Side-chain swaps in an antibody Fv against a NUMOD4 domain-containing protein

The target is a NUMOD4 domain-containing protein from Cytophagales, possibly just one domain of it: MKTRQIVVGVNRVWDIDGYSTYFFDAKGAFYRFNARGEVIPLKRTMKRYTQGYVLKSRFFSLSQLRPMLRWHNRDEPAKNHPADF

The starting Fv, numbered sequentially along each chain (H: marks heavy, L: light, and target residues have no prefix): VH: QVQLVQSGAEVKKPGASVKVSCKASGYTFTDDYIHWVRQAPGQGLEWMGYINPKSGNTKYAQNFQDRVTMTRDTSISTAYMELSRLRSDDTAVYYCARSRNTADGPAFDYWGQGTTVTVSS VL: DIVMSQSPSSLSASVGDRVTITCKSSQSINYDGVEFNLLAWYQQKPGKSPKLLIYWGDKLQSGVPDRFSGSGSGTDFTLTISSLQPEDFATYYCQQSDDGWTFGQGTKLEIK

Predicted structure:
């Protein structure tokens, strides 16, 4: 059985359209919620020379993910500056 | 066919106020942000602030913080920018522009036609 | 505030020329998570509002001719027009949107 890594104190900055349990923080680290609501950090992966992430068992390249990003703070236009993190 | 249509040219004296309107069509007005940008004659573009039409929340550039008010009326899909205590160096073309809350959305994809404001004694 | 510096301030060119315009930010405007730059390019003709050409530093806005391209990363960005057309004589602005919205000073492109 794998040791499960759980992280606390991360802020959601970018949500993923269609993948509501996945998010990026201000520094570009990637996470998901598990069924218990715990935050699990995720690694960038490689498929044939292309970097990306796996969401719900599907690989997305960085170029596929970029248009899916949605700013989590709906009261402000999108930004990713760490001053508010 | 997203469109932003601004109110007509204004001539003002120093010390007065001006209120410019920006009517949006071709999209859901409350989904996206309205920014205001001005351009003095022969000069570059200067960001003034934004409004989120859904909540009415605003953020102003520091140089305008004490003189600008941005509002909207969602029933007619219209944003407003009011600049008070006008000076001659406020003479400029004032633009509204749209941005979205997506990663490709911080750029201003649609602009109004501009409103010329002339401040002279 | 992030300062955006454009060069040159103006240039003259002939139809058919390849022109490049550079833009430099005072700090990196790259988002590492999915590796995009919060950098846009606009074209403005006299008496007209700006028109978005490029977003993410290198992505062509819908409806913009493919003779326009953007490149660069981090702090250094370039707009290229591969074969200048008569309708391309305009002023060009870069803009960052990483921390606030700051424009470069503009580059005026004139017919020689």
């Amino acid at each position: 059985m794998k040791t499960r890594q759980i992280v606390v104190g991360v802020n959601r900055v970018w949500d993923i359209d269609g993948y509501s349990t996945y998010f990026f923080d201000a520094k570009g680290a990637f996470y998901r919620f598990n069924a218990r609501g715990e935050v699990i950090p995720l690694k960038r992966t490689m498929k044939r020379y292309t970097q990306g992430y796996v969401l719900k068992s599907r690989f997305f390249s960085l170029s596929q993910l970029r248009p899916m990003l949605r700013w989590h703070n709906r009261d402000e236009p999108a930004k990713n500056h760490p001053a508010d993190f | 066919q997203v469109q932003l249509v601004q109110s007509g040219a204004e001539v003002k004296k120093p010390g007065a106020s001006v209120k410019v309107s920006c009517k949006a069509s071709g999209y859901t007005f409350t989904d996206d942000y309205i920014h205001w940008v001005r351009q003095a004659p022969g000069q570059g573009l200067e960001w003034m602030g934004y409004i989120n039409p859904k909540s009415g929340n605003t953020k102003y550039a520091q140089n305008f913080q004490d003189r600008v008010t941005m509002t909207r009326d969602t029933s007619i899909s219209t944003a407003y920018m009011e600049l008070s205590r006008l000076r001659s160096d406020d003479t400029a073309v004032y633009y509204c522009a749209r941005s979205r809350n997506t990663a490709d959305g911080p750029a201003f994809d649609y602009w109004g036609q501009g409103t010329t404001v002339t401040v002279s004694s | 505030d992030i300062v955006m510096s454009q060069s040159p301030s103006s240039l003259s060119a002939s139809v058919g020329d390849r022109v490049t315009i550079t833009c430099k930010s005072s700090q990196s405007i790259n988002y590492d998570g999915v590796e995009f730059n919060l950098l846009a390019w606009y074209q403005q003709k006299p008496g007209k509002s700006p028109k978005l050409l490029i977003y993410w530093g290198d992505k062509l806005q819908s409806g913009v001719p493919d003779r326009f391209s953007g490149s660069g990363s981090g702090t250094d960005f370039t707009l290229t027009i591969s074969s200048l057309q008569p309708e391309d004589f305009a002023t060009y602005y870069c803009q960052q949107s990483d921390d606030g919205w700051t424009f470069g000073q503009g580059t005026k492109l004139e017919i020689k």

Nothing here is measured in an experiment; every structure and every effect on binding is a computational prediction.

Q: Round 1 takes the starting Fv as its template. L:L38, in CDR-L1, only grazes target N80. What does L:L38Y do?

A: Predicted affinity falls sharply, and the template stays as it is. The variant has no reliable modelled pose, and the leucine's slight contact does not explain so large an effect.

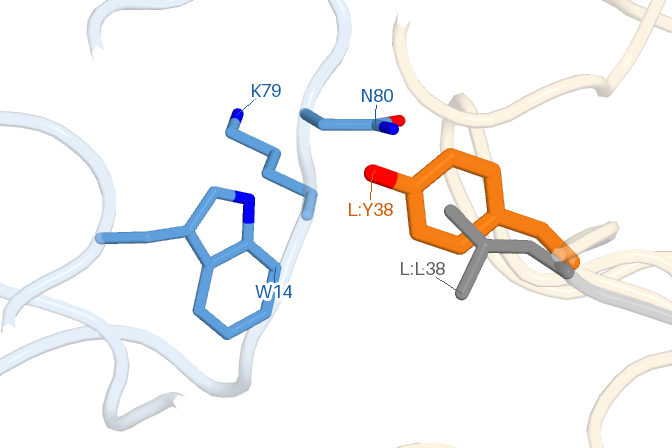
L:L38Y laid onto the template's pose near target W14, K79 and N80, with the old side chain gray, the new one orange and target residues blue. Here and below, any dashes link polar atoms that lie close in one sampled model; a bond that most other predictions lack is treated as absent in the text.

Q: H:P106, in CDR-H3, just brushes target A78. How does H:P106L fare in round 2?

A: It is predicted to bind better and becomes the template. The leucine packs against target W14, while H:Y33, H:Y50 and L:W101 all gain contact with target W71. A longer hydrophobic side chain probably covers tryptophan surface that proline cannot reach, and removing proline's backbone constraint may also let the loop settle differently.

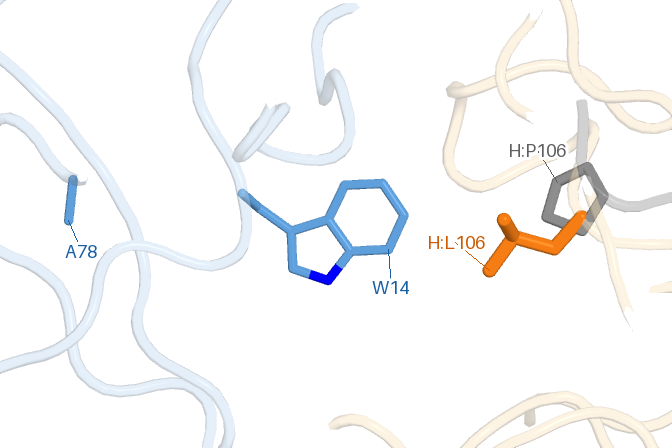
H:P106L with target W14 and A78.

Q: H:N101, also in CDR-H3, hydrogen-bonds to target W71, backbone to backbone. What happens with H:N101F in round 3?

A: The swap is expected to hurt badly and is dropped. No dependable pose emerges. A backbone bond does not use the side chain directly, but it needs the right loop shape, which a bulky ring may disturb.

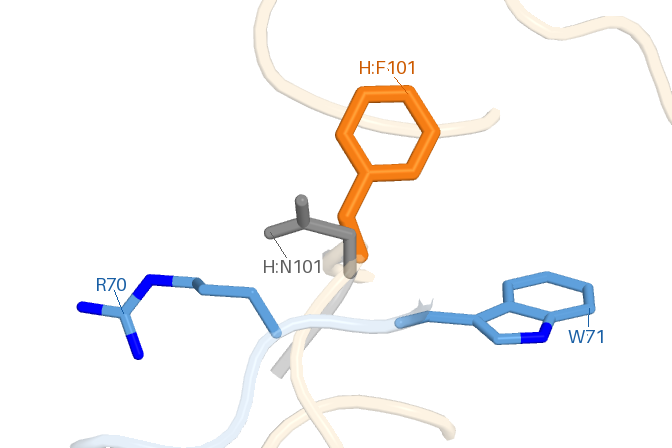
H:N101F laid onto the template's pose, beside target R70 and W71.

Q: L:F36, in CDR-L1, rests against target L69. What does round 4's L:F36W make of that contact?

A: The modelled interface deteriorates severely, so phenylalanine stays. The variant cannot be placed on the target with confidence. One plausible reading is that tryptophan's double ring is too large for this space.

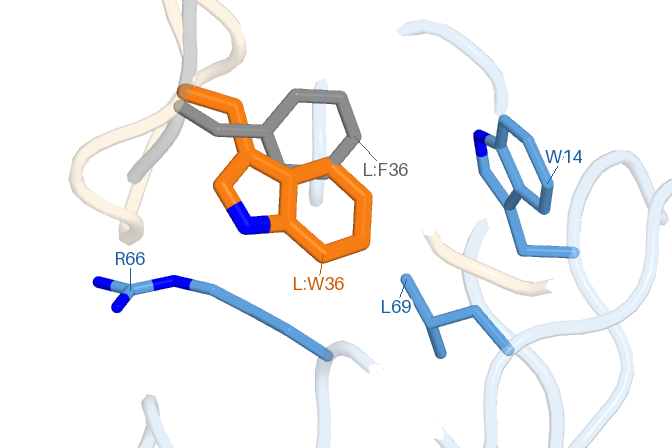
L:F36W laid onto the template's pose, with target W14, R66 and L69.

Q: L:G33 uses its backbone to hydrogen-bond with target R44 and Y53. Round 5 gives it a side chain through L:G33I. What follows?

A: This variant is predicted to bind far worse, with no trustworthy pose, and is set aside. Glycine allows close approach and backbone angles that a branched residue resists, and CDR-L1 may need either to make those bonds.

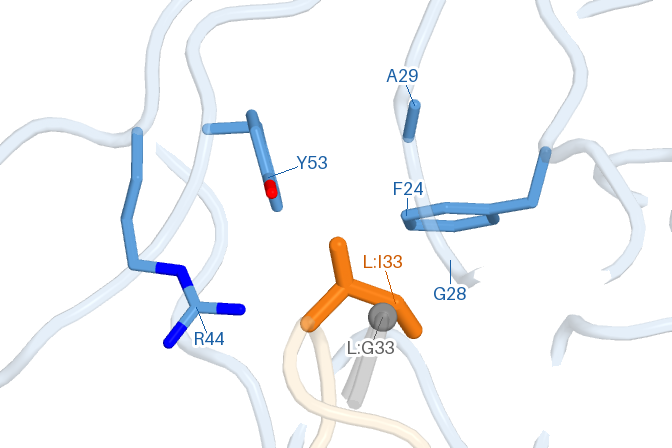
L:G33I among target F24, G28, A29, R44 and Y53.

Q: L:E35 forms a salt bridge with target R44, lies against L62 and hydrogen-bonds to R66 through its own backbone. How does L:E35L turn out in round 6?

A: Predicted affinity drops steeply, and the template keeps its glutamate. The variant's contacts are too uncertain to read. Leucine could in principle pack beside target L62, but it offers R44 neither a charge nor a hydrogen-bond partner, which is the likely cost.

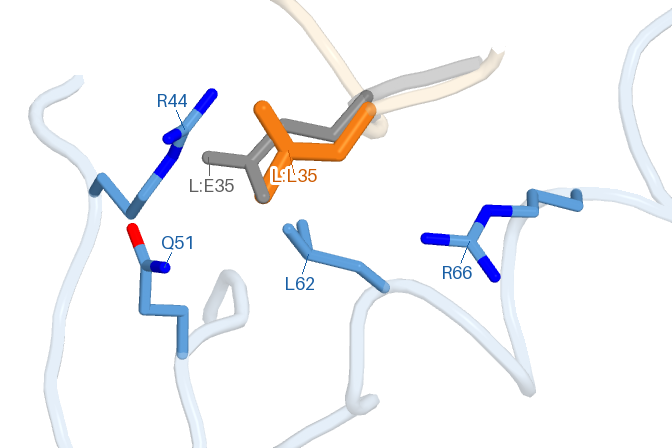
L:E35L with target R44, Q51, L62 and R66.

Q: L:Y31, in CDR-L1, sits against target W14 and G28 and hydrogen-bonds to the backbone of D25. What comes of removing its hydroxyl with L:Y31F in round 7?

A: The swap is predicted to strengthen binding and joins the template. The bond to D25 goes, but the ring keeps W14 and G28 and adds target F24. This aromatic patch seems to reward nonpolar packing more than the hydrogen bond, perhaps because a hydroxyl must shed water to enter it.

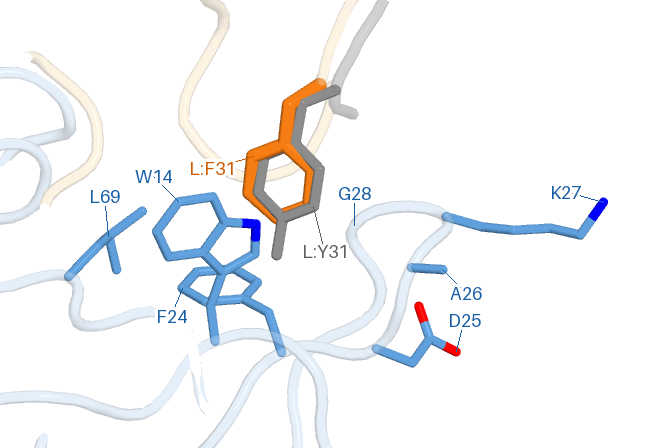
L:Y31F with target W14, F24, D25 and G28 among its neighbours.

Q: L:F31 now touches target W14, F24 and G28. Nearby, L:V34 nestles among target F24, L62, L65 and R66, its backbone bonded to R66. What does round 8's L:F31D/L:V34R do?

A: The pair is expected to hurt greatly, and neither swap is kept. No convincing pose is found. Both put a charge against largely hydrophobic surface, where burial is probably costly, but this round cannot divide the blame.

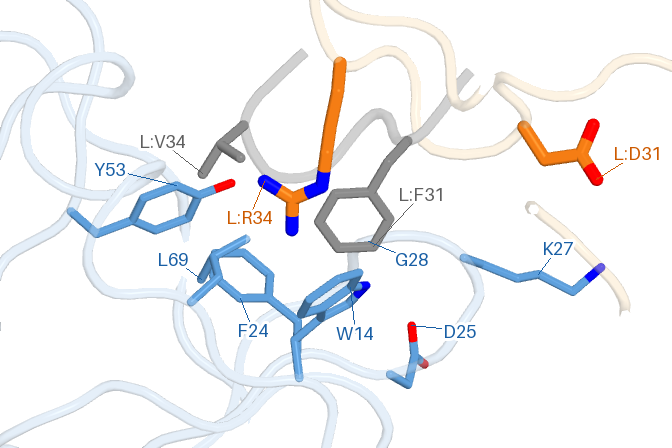
L:F31D/L:V34R laid onto the template's pose, near target W14, F24, G28, Y53 and L69.

Q: H:T102, in CDR-H3, leans on target R70, and L:V34 still sits among target F24, L62, L65 and R66. Round 9 enlarges both with H:T102L/L:V34F. What is the result?

A: Binding is predicted to weaken a great deal, leaving the template unchanged. The pose is again unresolved. Phenylalanine may overfill the valine's niche despite being hydrophobic, though the heavy-chain swap could also contribute.

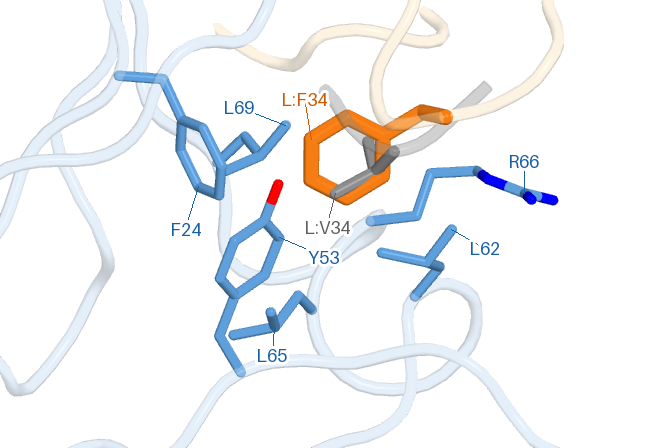
L:V34F with target F24, Y53, L62, L65, R66 and L69.

Q: In the current template, L:F36 contacts target W14, R66 and L69. How does L:F36I do in round 10?

A: The modelled interface improves, and this becomes the template. Isoleucine keeps only the R66 contact, while L:V34 trades target L62 and L65 for L69. The contacts alone do not explain the gain. Taken with the tryptophan in round 4, it suggests that less bulk here lets CDR-L1 sit more comfortably.

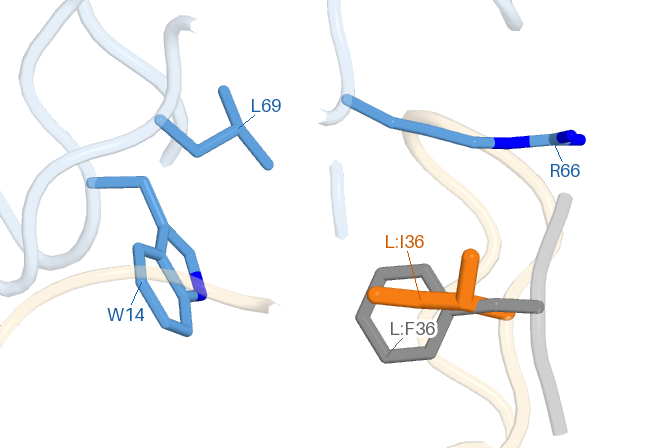
L:F36I beside target W14, R66 and L69.

Q: Round 11 makes L:F31D by itself, replacing the ring that lies against target W14, F24 and G28. What happens?

A: The variant is predicted to bind much worse and is discarded. It has no reliable pose. Aspartate gives up the packing that both tyrosine and phenylalanine supply and brings a charge to a nonpolar patch. That could be enough to account for round 8, so the effect of L:V34R alone remains unknown.

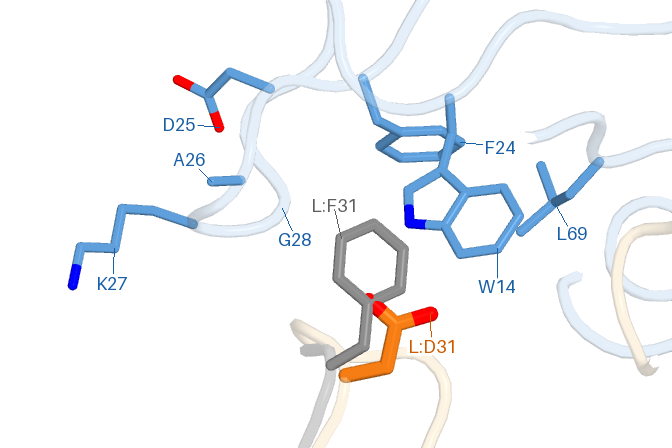
L:F31D laid onto the template's pose, near target W14, F24, D25, G28 and L69.

Q: H:T102 still rests on target R70. What does H:T102L do on its own in round 12?

A: Predicted affinity falls, so threonine stays. Leucine keeps the R70 contact, H:A103 gains a backbone-to-backbone hydrogen bond with target L69, and H:L106 reaches target W71, none of which explains the decline. The loss is milder than in round 9, hinting that L:V34F does much of the damage there, although the templates differ.

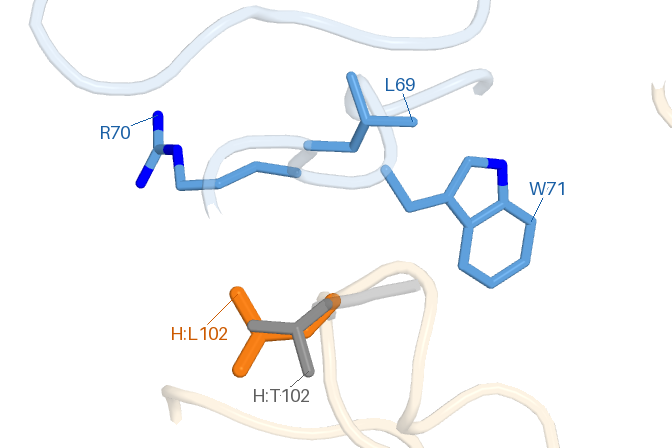
H:T102L with target L69, R70 and W71.

Q: H:Y33, in CDR-H1, makes only glancing contact with target W71 in this template. Where does H:Y33K lead in round 13?

A: It is expected to hurt and is not carried forward. Lysine also just skims W71, while H:S55 picks up target D75 and H:L106 picks up W71. These contacts give no clear cause; the ring may help support the neighbouring binder loops.

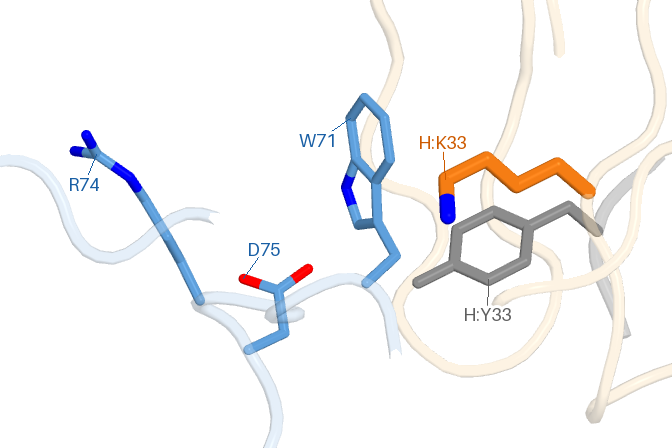
H:Y33K near target W71, R74 and D75.

Q: H:Y50, in CDR-H2, now has no lasting contact with the target. L:E35 retains its salt bridge to target R44, its packing against L62 and its backbone bond to R66. What about H:Y50S/L:E35Y in round 14?

A: Together they are predicted to weaken binding, and the template stands. The pose shifts, with H:S50 meeting target F85, H:A103 bonding to the backbone of L69 and H:L106 touching W71. L:Y35 hydrogen-bonds to R44 and packs against R44 and L62, but the salt bridge and the R66 bond are gone. Those losses are a plausible cause, though the two swaps cannot be separated.

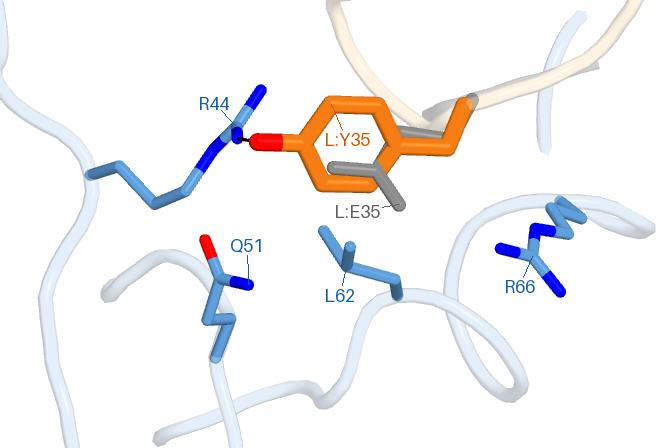
L:E35Y with target R44, Q51, L62 and R66.

Q: L:D32 holds target R44 through a backbone hydrogen bond and a salt bridge, while L:L38 has no consistent partner on the target. How does round 15's L:D32S/L:L38Y fare?

A: Predicted affinity rises, and both swaps enter the template. L:S32 gives up the salt bridge, keeps the backbone bond to R44 and adds a hydrogen bond to the backbone of target K27. L:Y38 both packs against and hydrogen-bonds to target W14.

Neither swap can take sole credit. The same L:L38Y is expected to hurt badly in round 1, so its effect seems to depend on its surroundings. The smaller L:I36 might make room for it, or the serine or another intervening swap might reseat the loop.

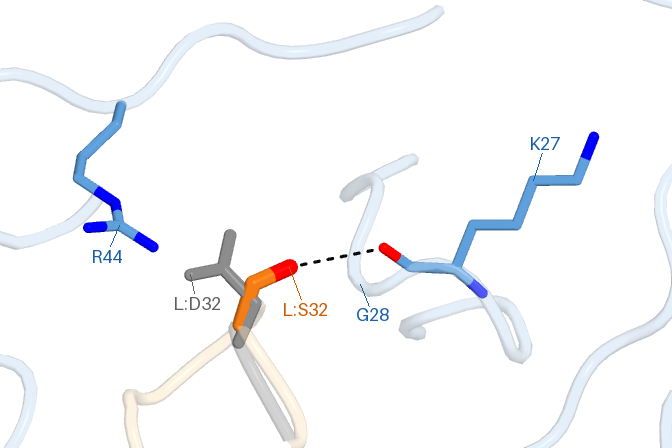
L:D32S with target K27, G28 and R44.

Q: H:K54, in CDR-H2, makes no persistent target contact, and L:E35 still engages target R44, L62 and R66. What does H:K54Q/L:E35H do in round 16?

A: This pair is predicted to bind worse and is left out. H:Q54 likewise finds no steady partner. L:H35 preserves the L62 packing and the backbone bond to R66, but meets R44 with a hydrogen bond in place of the salt bridge. The swap is not isolated, yet leucine, tyrosine and histidine at this position all fit the idea that R44 prefers a negative charge here.

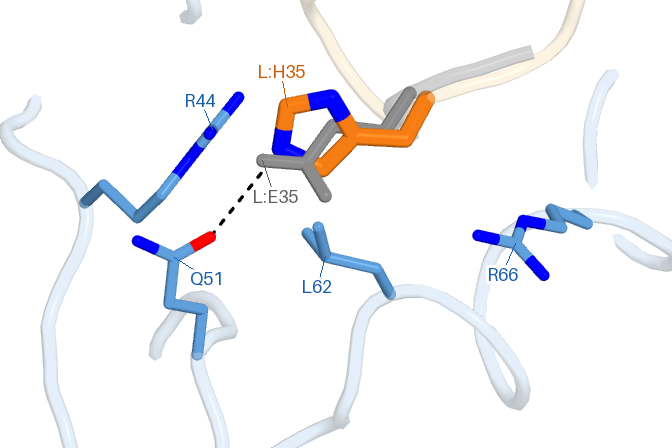
L:E35H with target R44, Q51, L62 and R66.

The best design of the series is the round 15 template, H:P106L/L:Y31F/L:D32S/L:F36I/L:L38Y. It is predicted to bind far better than the start, and its interface is modelled with confidence.

Its sequence: VH: QVQLVQSGAEVKKPGASVKVSCKASGYTFTDDYIHWVRQAPGQGLEWMGYINPKSGNTKYAQNFQDRVTMTRDTSISTAYMELSRLRSDDTAVYYCARSRNTADGLAFDYWGQGTTVTVSS VL: DIVMSQSPSSLSASVGDRVTITCKSSQSINFSGVEINYLAWYQQKPGKSPKLLIYWGDKLQSGVPDRFSGSGSGTDFTLTISSLQPEDFATYYCQQSDDGWTFGQGTKLEIK

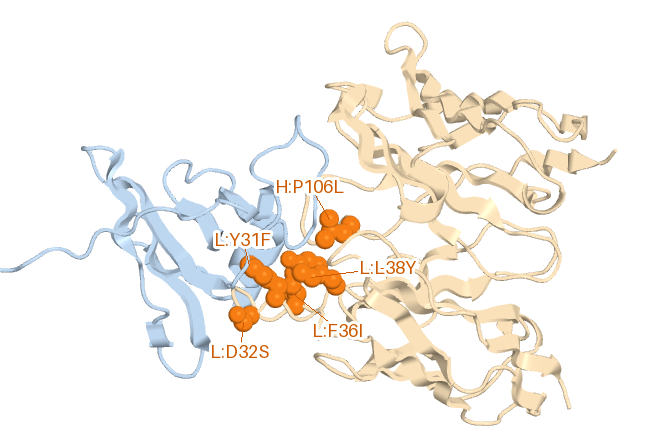
The whole final complex, with the target pale blue, the binder pale orange and the side chains that differ from the start as orange spheres.

The predictions favor a binder that leads with CDR-L1 and covers the target's aromatic residues. The patch formed by target W14, F24 and G28 suits a nonpolar ring, L:F31. W14 is also covered by the hydrophobic H:L106, by H:A103 and by L:Y38, which is favored only in the later template alongside L:S32. Target W71 takes packing from H:L106, H:Y33 and L:W101, plus a backbone bond from H:N101, and neighbouring R70 is better served by H:T102 than by leucine.

Around target R44, the predictions favor the negative charge of L:E35 and the backbone bonds of L:S32 and L:G33. Near target R66, they favor the modest aliphatic side chains of L:V34 and L:I36. They argue against putting aspartate in place of L:F31, removing the charge of L:E35, or placing bulky side chains at L:G33, L:I36, H:N101 and probably L:V34. Added contacts alone do not ensure a predicted gain: each side chain needs the size and chemistry that suit its patch of the target.